The target is FeoA from Actinomycetes, a small protein of a bacterial ferrous iron transport system.

Target sequence: MTRNLSDCDPGDACTLRRVLGPRPQARRLLELGLVPGTALRVVARGATGGLLVAAGTARVAVDATVARLLVVDAPAAA

The site consists of a helix and neighboring strands with their connecting loops. The binder is a nanobody, numbered sequentially along its chain rather than by an antibody scheme.

Starting design: EVQLVESGGGLVQPGGSLRLSCAASGFTIDDHVVAWFRQAPGKEREGVSGIMEYFGQTYYADSVKGRFTISSDNAKNTVYLQMNSLRPEDTAVYYCARAHPGFVIVDRDASYPYWGKGTLVTVSS

Co-folded model of the target and the binder:
């Protein structure tokens, strides 16, 4: 099931499919290695909607705006 | 102007302890990801530990888990790294860094545009 990372909860496992948004921001994410096919697990949600996710051994922190730009495949949600 | 000033490095025997400090100015540490990196002679710089107050989260490299503790004092705008049970392989220059807002690969030095000048830790008898 396809959704934005912002809709995921701590404990969810998902796979990155697309990076939306302005081309400079999308390019930066890809250059840092956050590419389609990356397996992600949500570790924590911040009070304003940002997420901390695990990507292999790496931890990736995104604010709420960036979380809405990351399209993921995830197990079916309620 | 964003500045990060490390202190607390020195010479310590194996098994000993040190506490490093990172005094921050130009930003508030609870709004940003702040991390410690280290670079030993002849090696690449590596992530050690990070604090992400915004998420109530910390991280540690596997090599330091259980021995190092990261913390912060928001009133002093300072991040600390308590290093216990030190080993010769912990010898390095330790750097404090602050990440870009918005998107951070927490242990990747490319995510951090702001760096202190470093403090040397030497673990030797």
């Amino acid at each position: 099931m396809t959704r934005n990372l912002s809709d995921c909860d701590p404990g969810d496992a998902c796979t990155l499919r697309r990076v939306l948004g302005p081309r400079p921001q999308a390019r930066r994410l890809l250059e840092l290695g956050l590419v389609p096919g990356t397996a992600l697990r949500v570790v924590a949600r911040g009070a304003t909607g940002g997420l901390l996710v695990a990507a292999g051994t790496a931890r990736v922190a995104v604010d709420a705006t960036v979380a809405r730009l990351l399209v993921v495949d995830a197990p079916a949600a309620a | 102007e964003v500045q990060l000033v490390e202190s607390g490095g020195g010479l310590v025997q194996p098994g000993g302890s040190l506490r490093l400090s990172c005094a921050a100015s130009g930003f508030t540490i609870d709004d940003h990801v702040v991390a410690w990196f280290r670079q030993a002679p002849g090696k690449e710089r590596e992530g050690v530990s990070g604090i992400m107050e915004y998420f109530g989260q910390t991280y540690y490299a596997d090599s330091v888990k259980g021995r190092f503790t990261i913390s912060s004092d928001n009133a002093k705008n300072t991040v600390y790294l308590q290093m216990n049970s030190l080993r010769p392989e912990d010898t390095a220059v330790y750097y404090c860094a602050r990440a870009h807002p918005g998107f951070v690969i927490v242990d990747r030095d490319a995510s951090y545009p702001y760096w202190g000048k470093g403090t040397l830790v030497t673990v030797s008898s």

Initially, the binder's CDR2 lies against the target around Gly46 to Leu52. Its CDR3 pairs backbone to backbone with target Arg59, Ala61 and Asp63, and reaches the helix at Leu29 and Leu32. All structures and effects on binding described here are computed, not measured in a laboratory.

The first step changes Tyr54 to Glu in CDR2 and Ile105 to Val in CDR3. The tyrosine packs against and hydrogen-bonds to target Thr48, while the isoleucine rests on target Leu32. The predicted interaction between the target and this variant benefits, and it becomes the running best. Glu54 keeps the hydrogen bond and packs on target Gly46, and Val105 still reaches Leu32, so neither contact seems to need the larger residue.

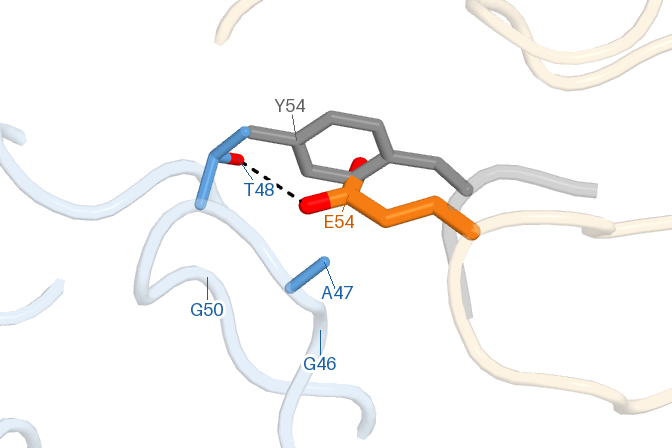
Tyr54 to Glu near target Gly46 and Thr48, with the old side chain gray, the new one orange and target residues blue. In every panel, a dashed line is a polar contact in that particular model; the text counts only contacts that most of the models share.

The next step changes Glu54 to His, Phe55 to Glu, Arg108 to Lys and Ser111 to Leu. Glu54 bonds to target Thr48, Phe55 covers a patch formed by target Ala44 to Gly46, Gly50 to Leu52 and Ala61, and the other two graze the helix. With these changes, the modelled complex seems far more loosely bound. No reliable pose emerges. A carboxylate on that largely nonpolar patch is a plausible cause, though not an isolated one.

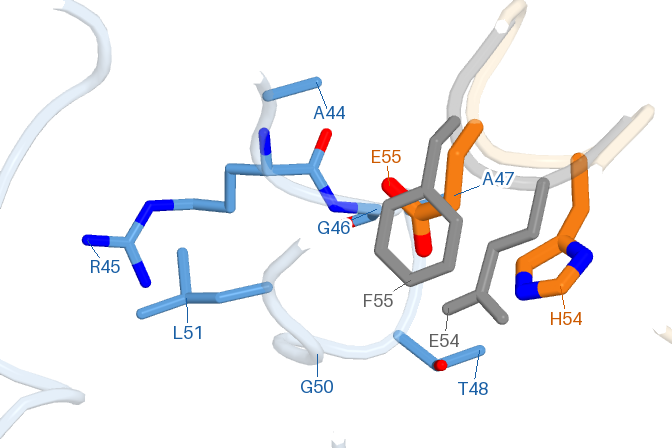
Phe55 to Glu and Glu54 to His, overlaid on the earlier pose, near target Ala44 to Thr48.

Phe55 to Gly is then paired with His100 to Tyr, in CDR3, where the histidine only brushes target Arg28. As a result, predicted affinity decreases. Tyr100 packs on Arg28, but Gly55 has no lasting contact, and the uncovered patch probably outweighs the gain.

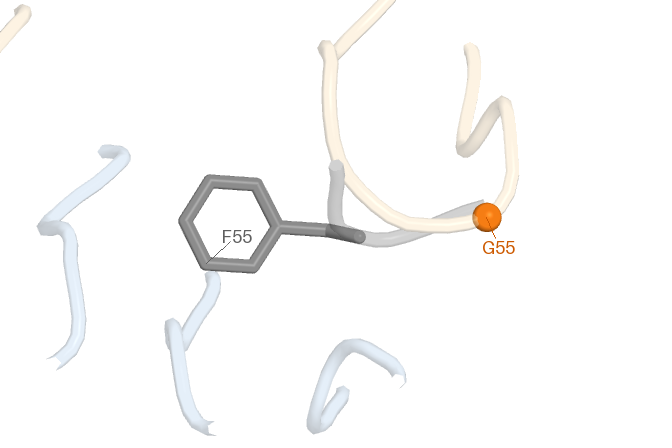
Phe55 to Gly, with the old binder overlaid on the new pose and no target residue in range.

Another step combines Phe55 to Arg, on the same patch, with Arg108 to Lys, which replaces a light contact with target Glu31 and Leu32. Applied to the running best, the pair is predicted to disfavor binding. Neither new residue holds on to the target, and either could be responsible.

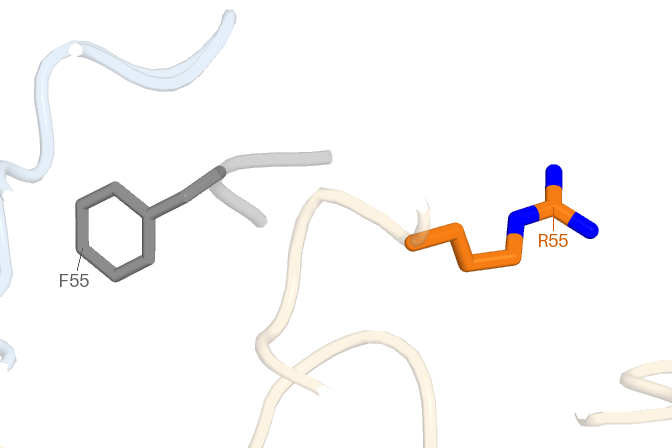
Phe55 to Arg, with the old binder overlaid on the new pose and no target residue nearby.

In CDR3, Gly102 changes to Ala and Phe103 to Gln. The glycine pairs with the backbone of target Asp63, and the phenylalanine sits among target Leu29, Leu32, Leu34, Val60 and Val62. The combination is unfavorable for binding in the prediction. Ala102 preserves the pairing, but Gln103 packs only on the helix. A polar amide probably suits this hydrophobic pocket poorly.

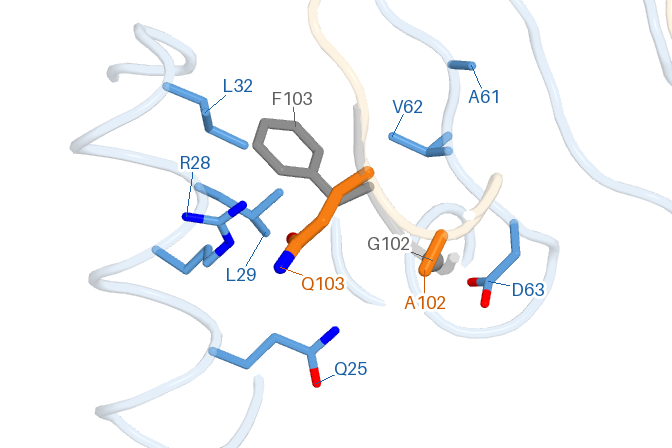
Phe103 to Gln and Gly102 to Ala near target Leu29, Leu32, Val62 and Asp63.

The following step changes His100 to Leu, Phe103 to Ile, Ala110 to Ser and Ser111 to Thr. Phe103 occupies the pocket, and the others lightly touch the target helix. The interaction is predicted to benefit, and all four changes are carried forward. Ile103 packs on target Leu29, Leu32, Val60 and Val62, Ser110 makes a backbone hydrogen bond to target Arg28, and Thr111 packs on Leu32, while Leu100 makes no steady contact. Binder Val105 also reaches Val60, and Gly102 bonds further to target Asp63. The loop may seat more closely, although no single change can be credited.

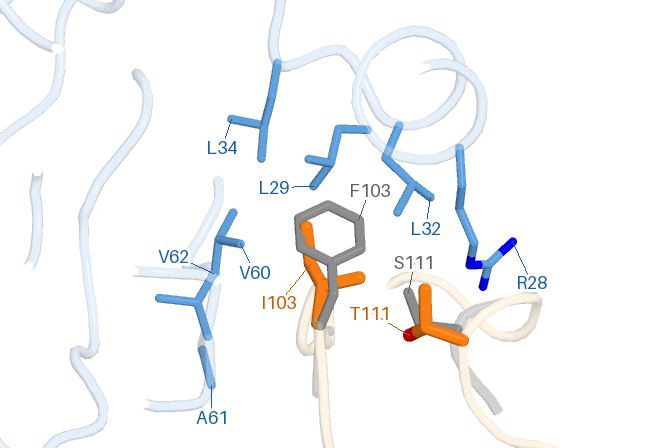
Phe103 to Ile and Ser111 to Thr near target Arg28, Leu29, Leu32, Val60 and Val62.

Next, Gly102 changes to Leu and Val104 to Phe, at positions that pair with the backbones of target Asp63 and Ala61. With both, the predicted complex seems much more loosely bound. The pairing survives and the new side chains pack on those partners, but binder Ile103 trades target Val60 and Val62 for Val66. Bulk on either side appears to displace it.

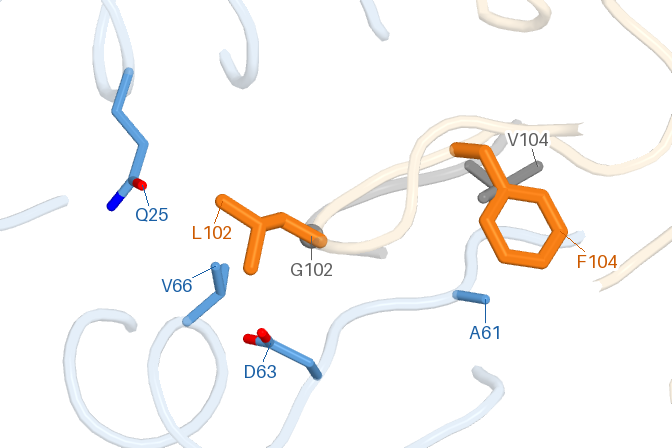
Gly102 to Leu and Val104 to Phe beside target Ala61, Asp63 and Val66.

Gly102 to Asp, again opposite target Asp63, comes with Thr111 to Ala, at a contact with target Leu32. Computed affinity decreases as a result. Asp102 forms a salt bridge with target Arg28, but Ala111 loses contact and binder Ile103 leaves Leu32, Val60 and Val62. The charge pair apparently cannot repay the lost packing.

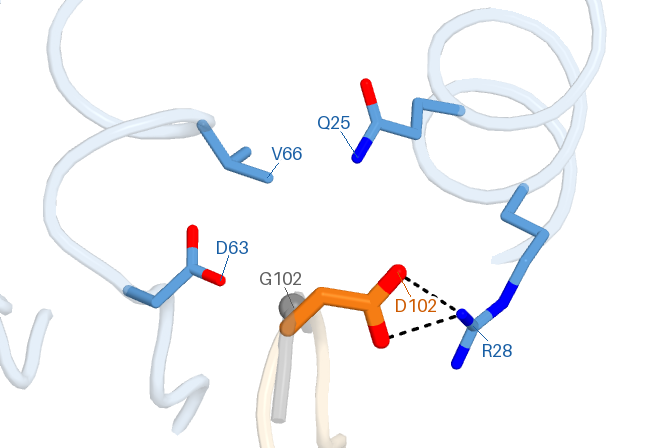
Gly102 to Asp near target Gln25, Arg28 and Asp63.

The next step changes Glu53 to Gln in CDR2 and Ala99 to Gly in CDR3, neither of which steadily touches the target. Applied to the running best, they favor binding in the model and are kept. The new residues make no steady contact either, so the contacts do not explain the gain.

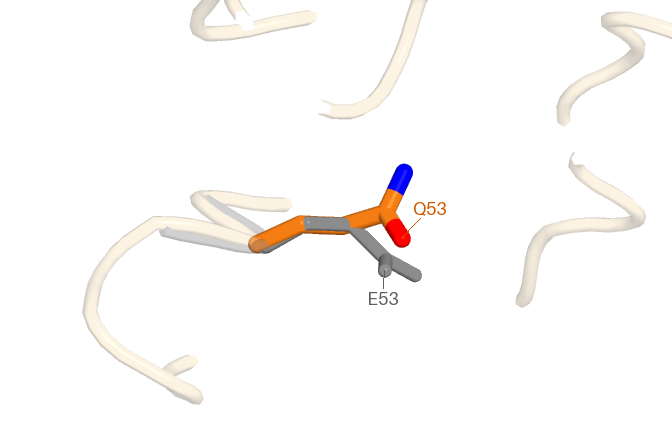
Glu53 to Gln, with no target residue close enough to draw.

Phe55 to Met and Ile103 to Trp then alter the residues on the patch and in the pocket. Together they are predicted to be unfavorable for binding. Met55 lacks the contacts with target Gly46 and Ala61, and Trp103 packs on the helix and target Val66 but misses Val60 and Val62. The indole may be too large to settle in.

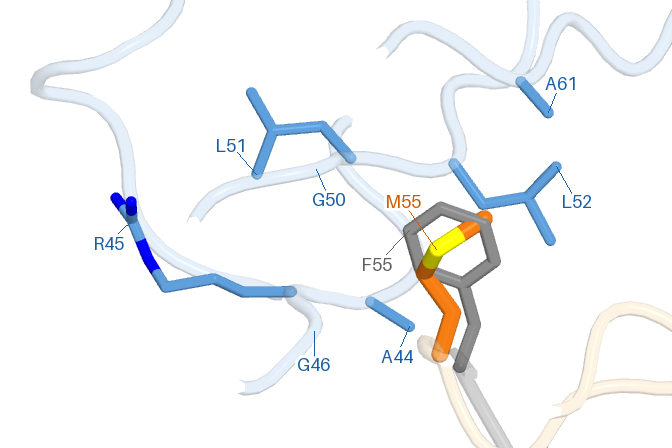
Phe55 to Met beside target Ala44 to Gly46, Gly50 to Leu52 and Ala61.

At the same two contacts, Phe55 changes to Ser and Ile103 to Val. The modelled interaction with the target suffers. Ser55 touches only target Leu51, binder Glu54 loses target Gly46 and Thr48, and neither Val103 nor Val105 reaches target Val60. The smaller residues probably leave both surfaces underfilled.

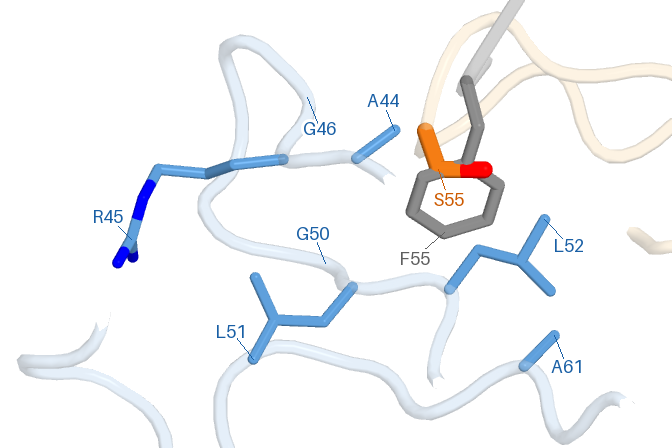
Phe55 to Ser near target Gly46, Leu51, Leu52 and Ala61.

A further step changes Asp31 to Ser, Met52 to Ile, Gln57 to Ser and Arg108 to Leu. Asp31, in CDR1, has no steady contact. Met52 and Gln57 pack on target Leu52, Gln57 also meets target Val43, and Arg108 packs on target Leu32 and bonds to its backbone. With these changes, the complex seems more loosely bound in the prediction. Ser31 and Ile52 make no lasting contact, while Ser57 and Leu108 merely graze the target, suggesting that reach matters at these edges.

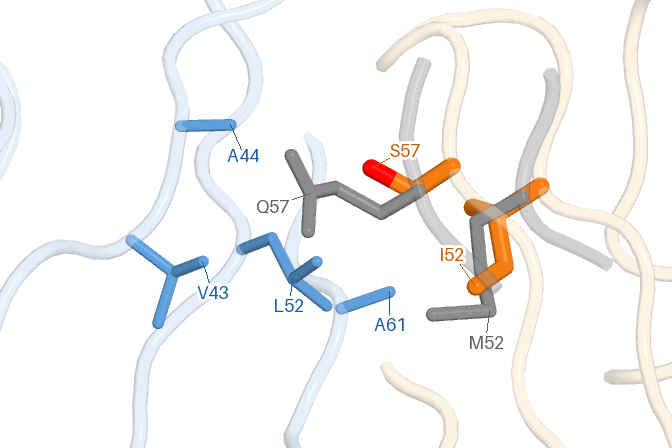
Gln57 to Ser and Met52 to Ile near target Val43, Ala44 and Leu52.

Phe55 to Arg is now tried alone, again replacing the ring on the patch. Predicted affinity roughly holds, and the running best stays. Arg55 packs on target Leu51, Leu52 and Ala61 and hydrogen-bonds to the backbones of Leu51 and Val62, which may offset the lost ring. The earlier decline with arginine may therefore reflect Lys108 or the different background.

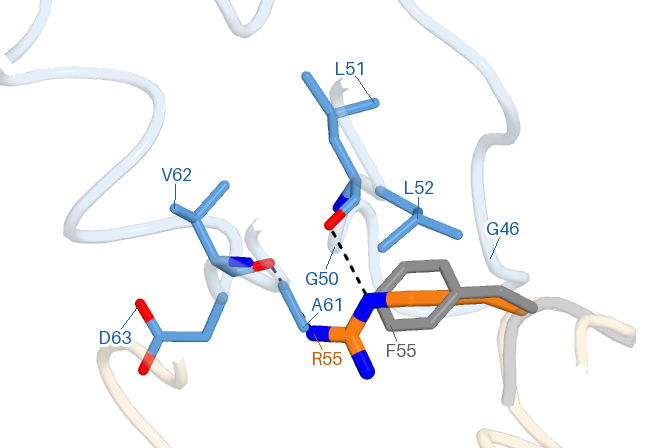
Phe55 to Arg beside target Leu51, Leu52, Ala61 and Val62.

The next change is Pro113 to Gly, at a CDR3 position without steady target contact. Applied to the running best, it is expected to favor binding and is kept. Gly113 also stays clear of the target. Added loop freedom could help, but the contacts offer no explanation.

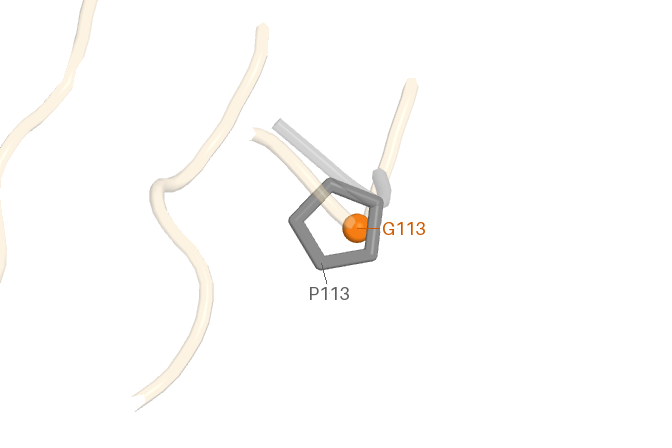
Pro113 to Gly, with no target residue in range.

Val104 to Leu and Thr111 to Ile follow, where the old residues pair with target Ala61 and pack on target Leu32, respectively. The combination is strongly unfavorable for predicted binding. The variant has no dependable pose, so crowding at either position is only a conjecture.

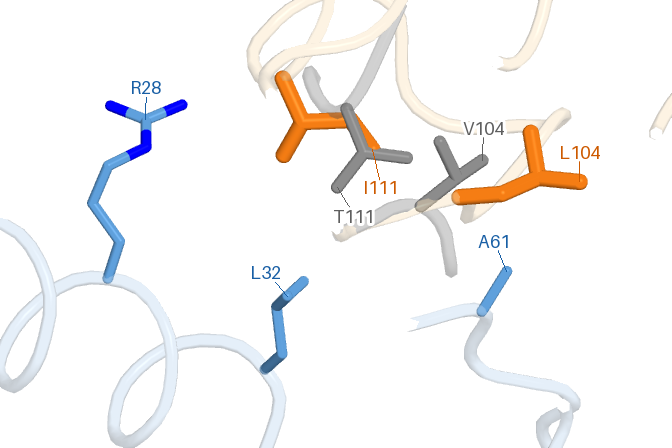
Val104 to Leu and Thr111 to Ile near target Arg28, Leu32 and Ala61.

Another step changes Val33 to Ala, Phe55 to Tyr, Ile103 to Tyr and Val105 to Glu. Val33, in CDR1, brushes target Ala61, Phe55 covers the patch, Ile103 fills the pocket, and Val105 packs on target Leu32 and Val60. The computed interaction suffers greatly. Ala33 has no steady contact and Tyr55 keeps the ring's contacts, while Tyr103 gains target Leu34 but loses Val62, and Glu105 exchanges Leu32 for target Ala58. Polar groups among these hydrophobic residues are a likely cost.

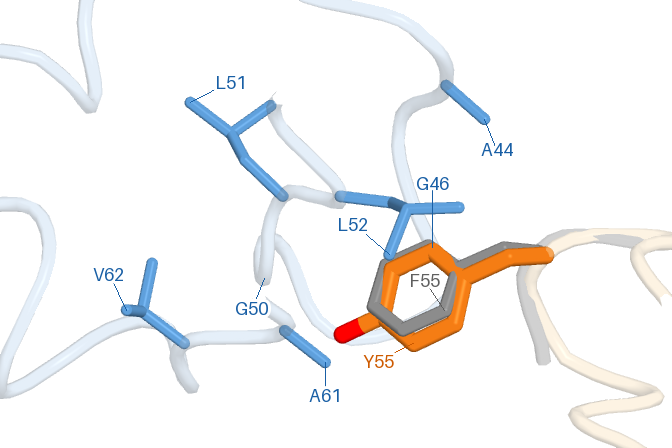
Phe55 to Tyr near target Gly46, Leu51, Leu52 and Ala61.

Val104 then changes to Thr and Val106 to Pro, at residues paired with the backbones of target Ala61 and Arg59. With this pair, the modelled complex seems far more loosely bound. Thr104 keeps its bond, but Pro106 only grazes Arg59. Proline lacks an amide hydrogen and restricts the backbone, which probably breaks the pairing.

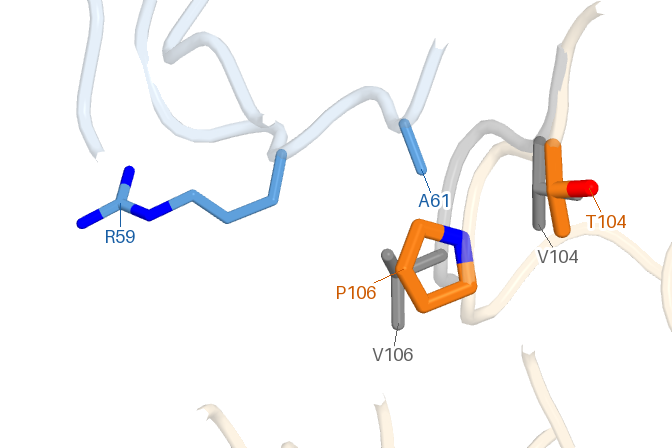
Val104 to Thr and Val106 to Pro beside target Arg59 and Ala61.

Asp31 to Ser and Val34 to Ile change CDR1 residues with no steady target contact. Predicted affinity essentially holds, and the running best is unchanged. Both replacements stay away from the target, consistent with the neutral result.

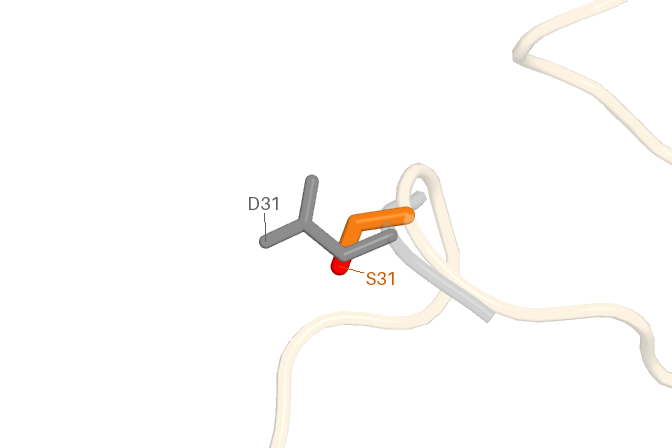
Asp31 to Ser, with no target residue nearby.

The overall best is the design obtained with Pro113 to Gly, which also carries Gln53, Glu54, Gly99, Leu100, Ile103, Val105, Ser110 and Thr111. It is predicted to bind far better than the start, with a confidently modelled interface.

Final design: EVQLVESGGGLVQPGGSLRLSCAASGFTIDDHVVAWFRQAPGKEREGVSGIMQEFGQTYYADSVKGRFTISSDNAKNTVYLQMNSLRPEDTAVYYCARGLPGIVVVDRDSTYGYWGKGTLVTVSS

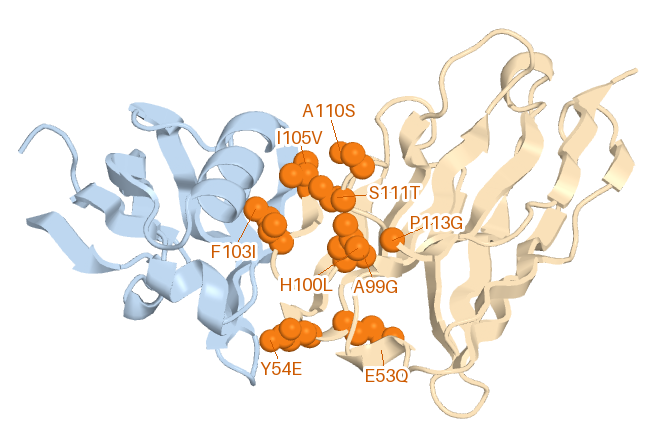
The final complex, with the target pale blue, the binder pale orange and side chains that differ from the start as orange spheres.

For this target, the predictions favor a CDR3 that pairs with the backbones of target Asp63, Ala61 and Arg59 through binder Gly102, Val104 and Val106. They favor a medium-sized hydrophobic residue such as Ile103 in the pocket of target Leu29, Leu32, Val60 and Val62, supported around Leu32 by binder Val105, Arg108 and Thr111. In CDR2, they favor Phe55 across the patch, with arginine tolerated in one background, a hydrogen bond from position 54 to target Thr48, and long side chains at 52 and 57 reaching target Leu52. Glycine at 113 is favored without touching the target. Although mostly tested in combination, the features to avoid appear to be larger residues at 102 and 104, proline at 106, polar or oversized residues at 103, small residues at 55, and negative charge at 55 or 105.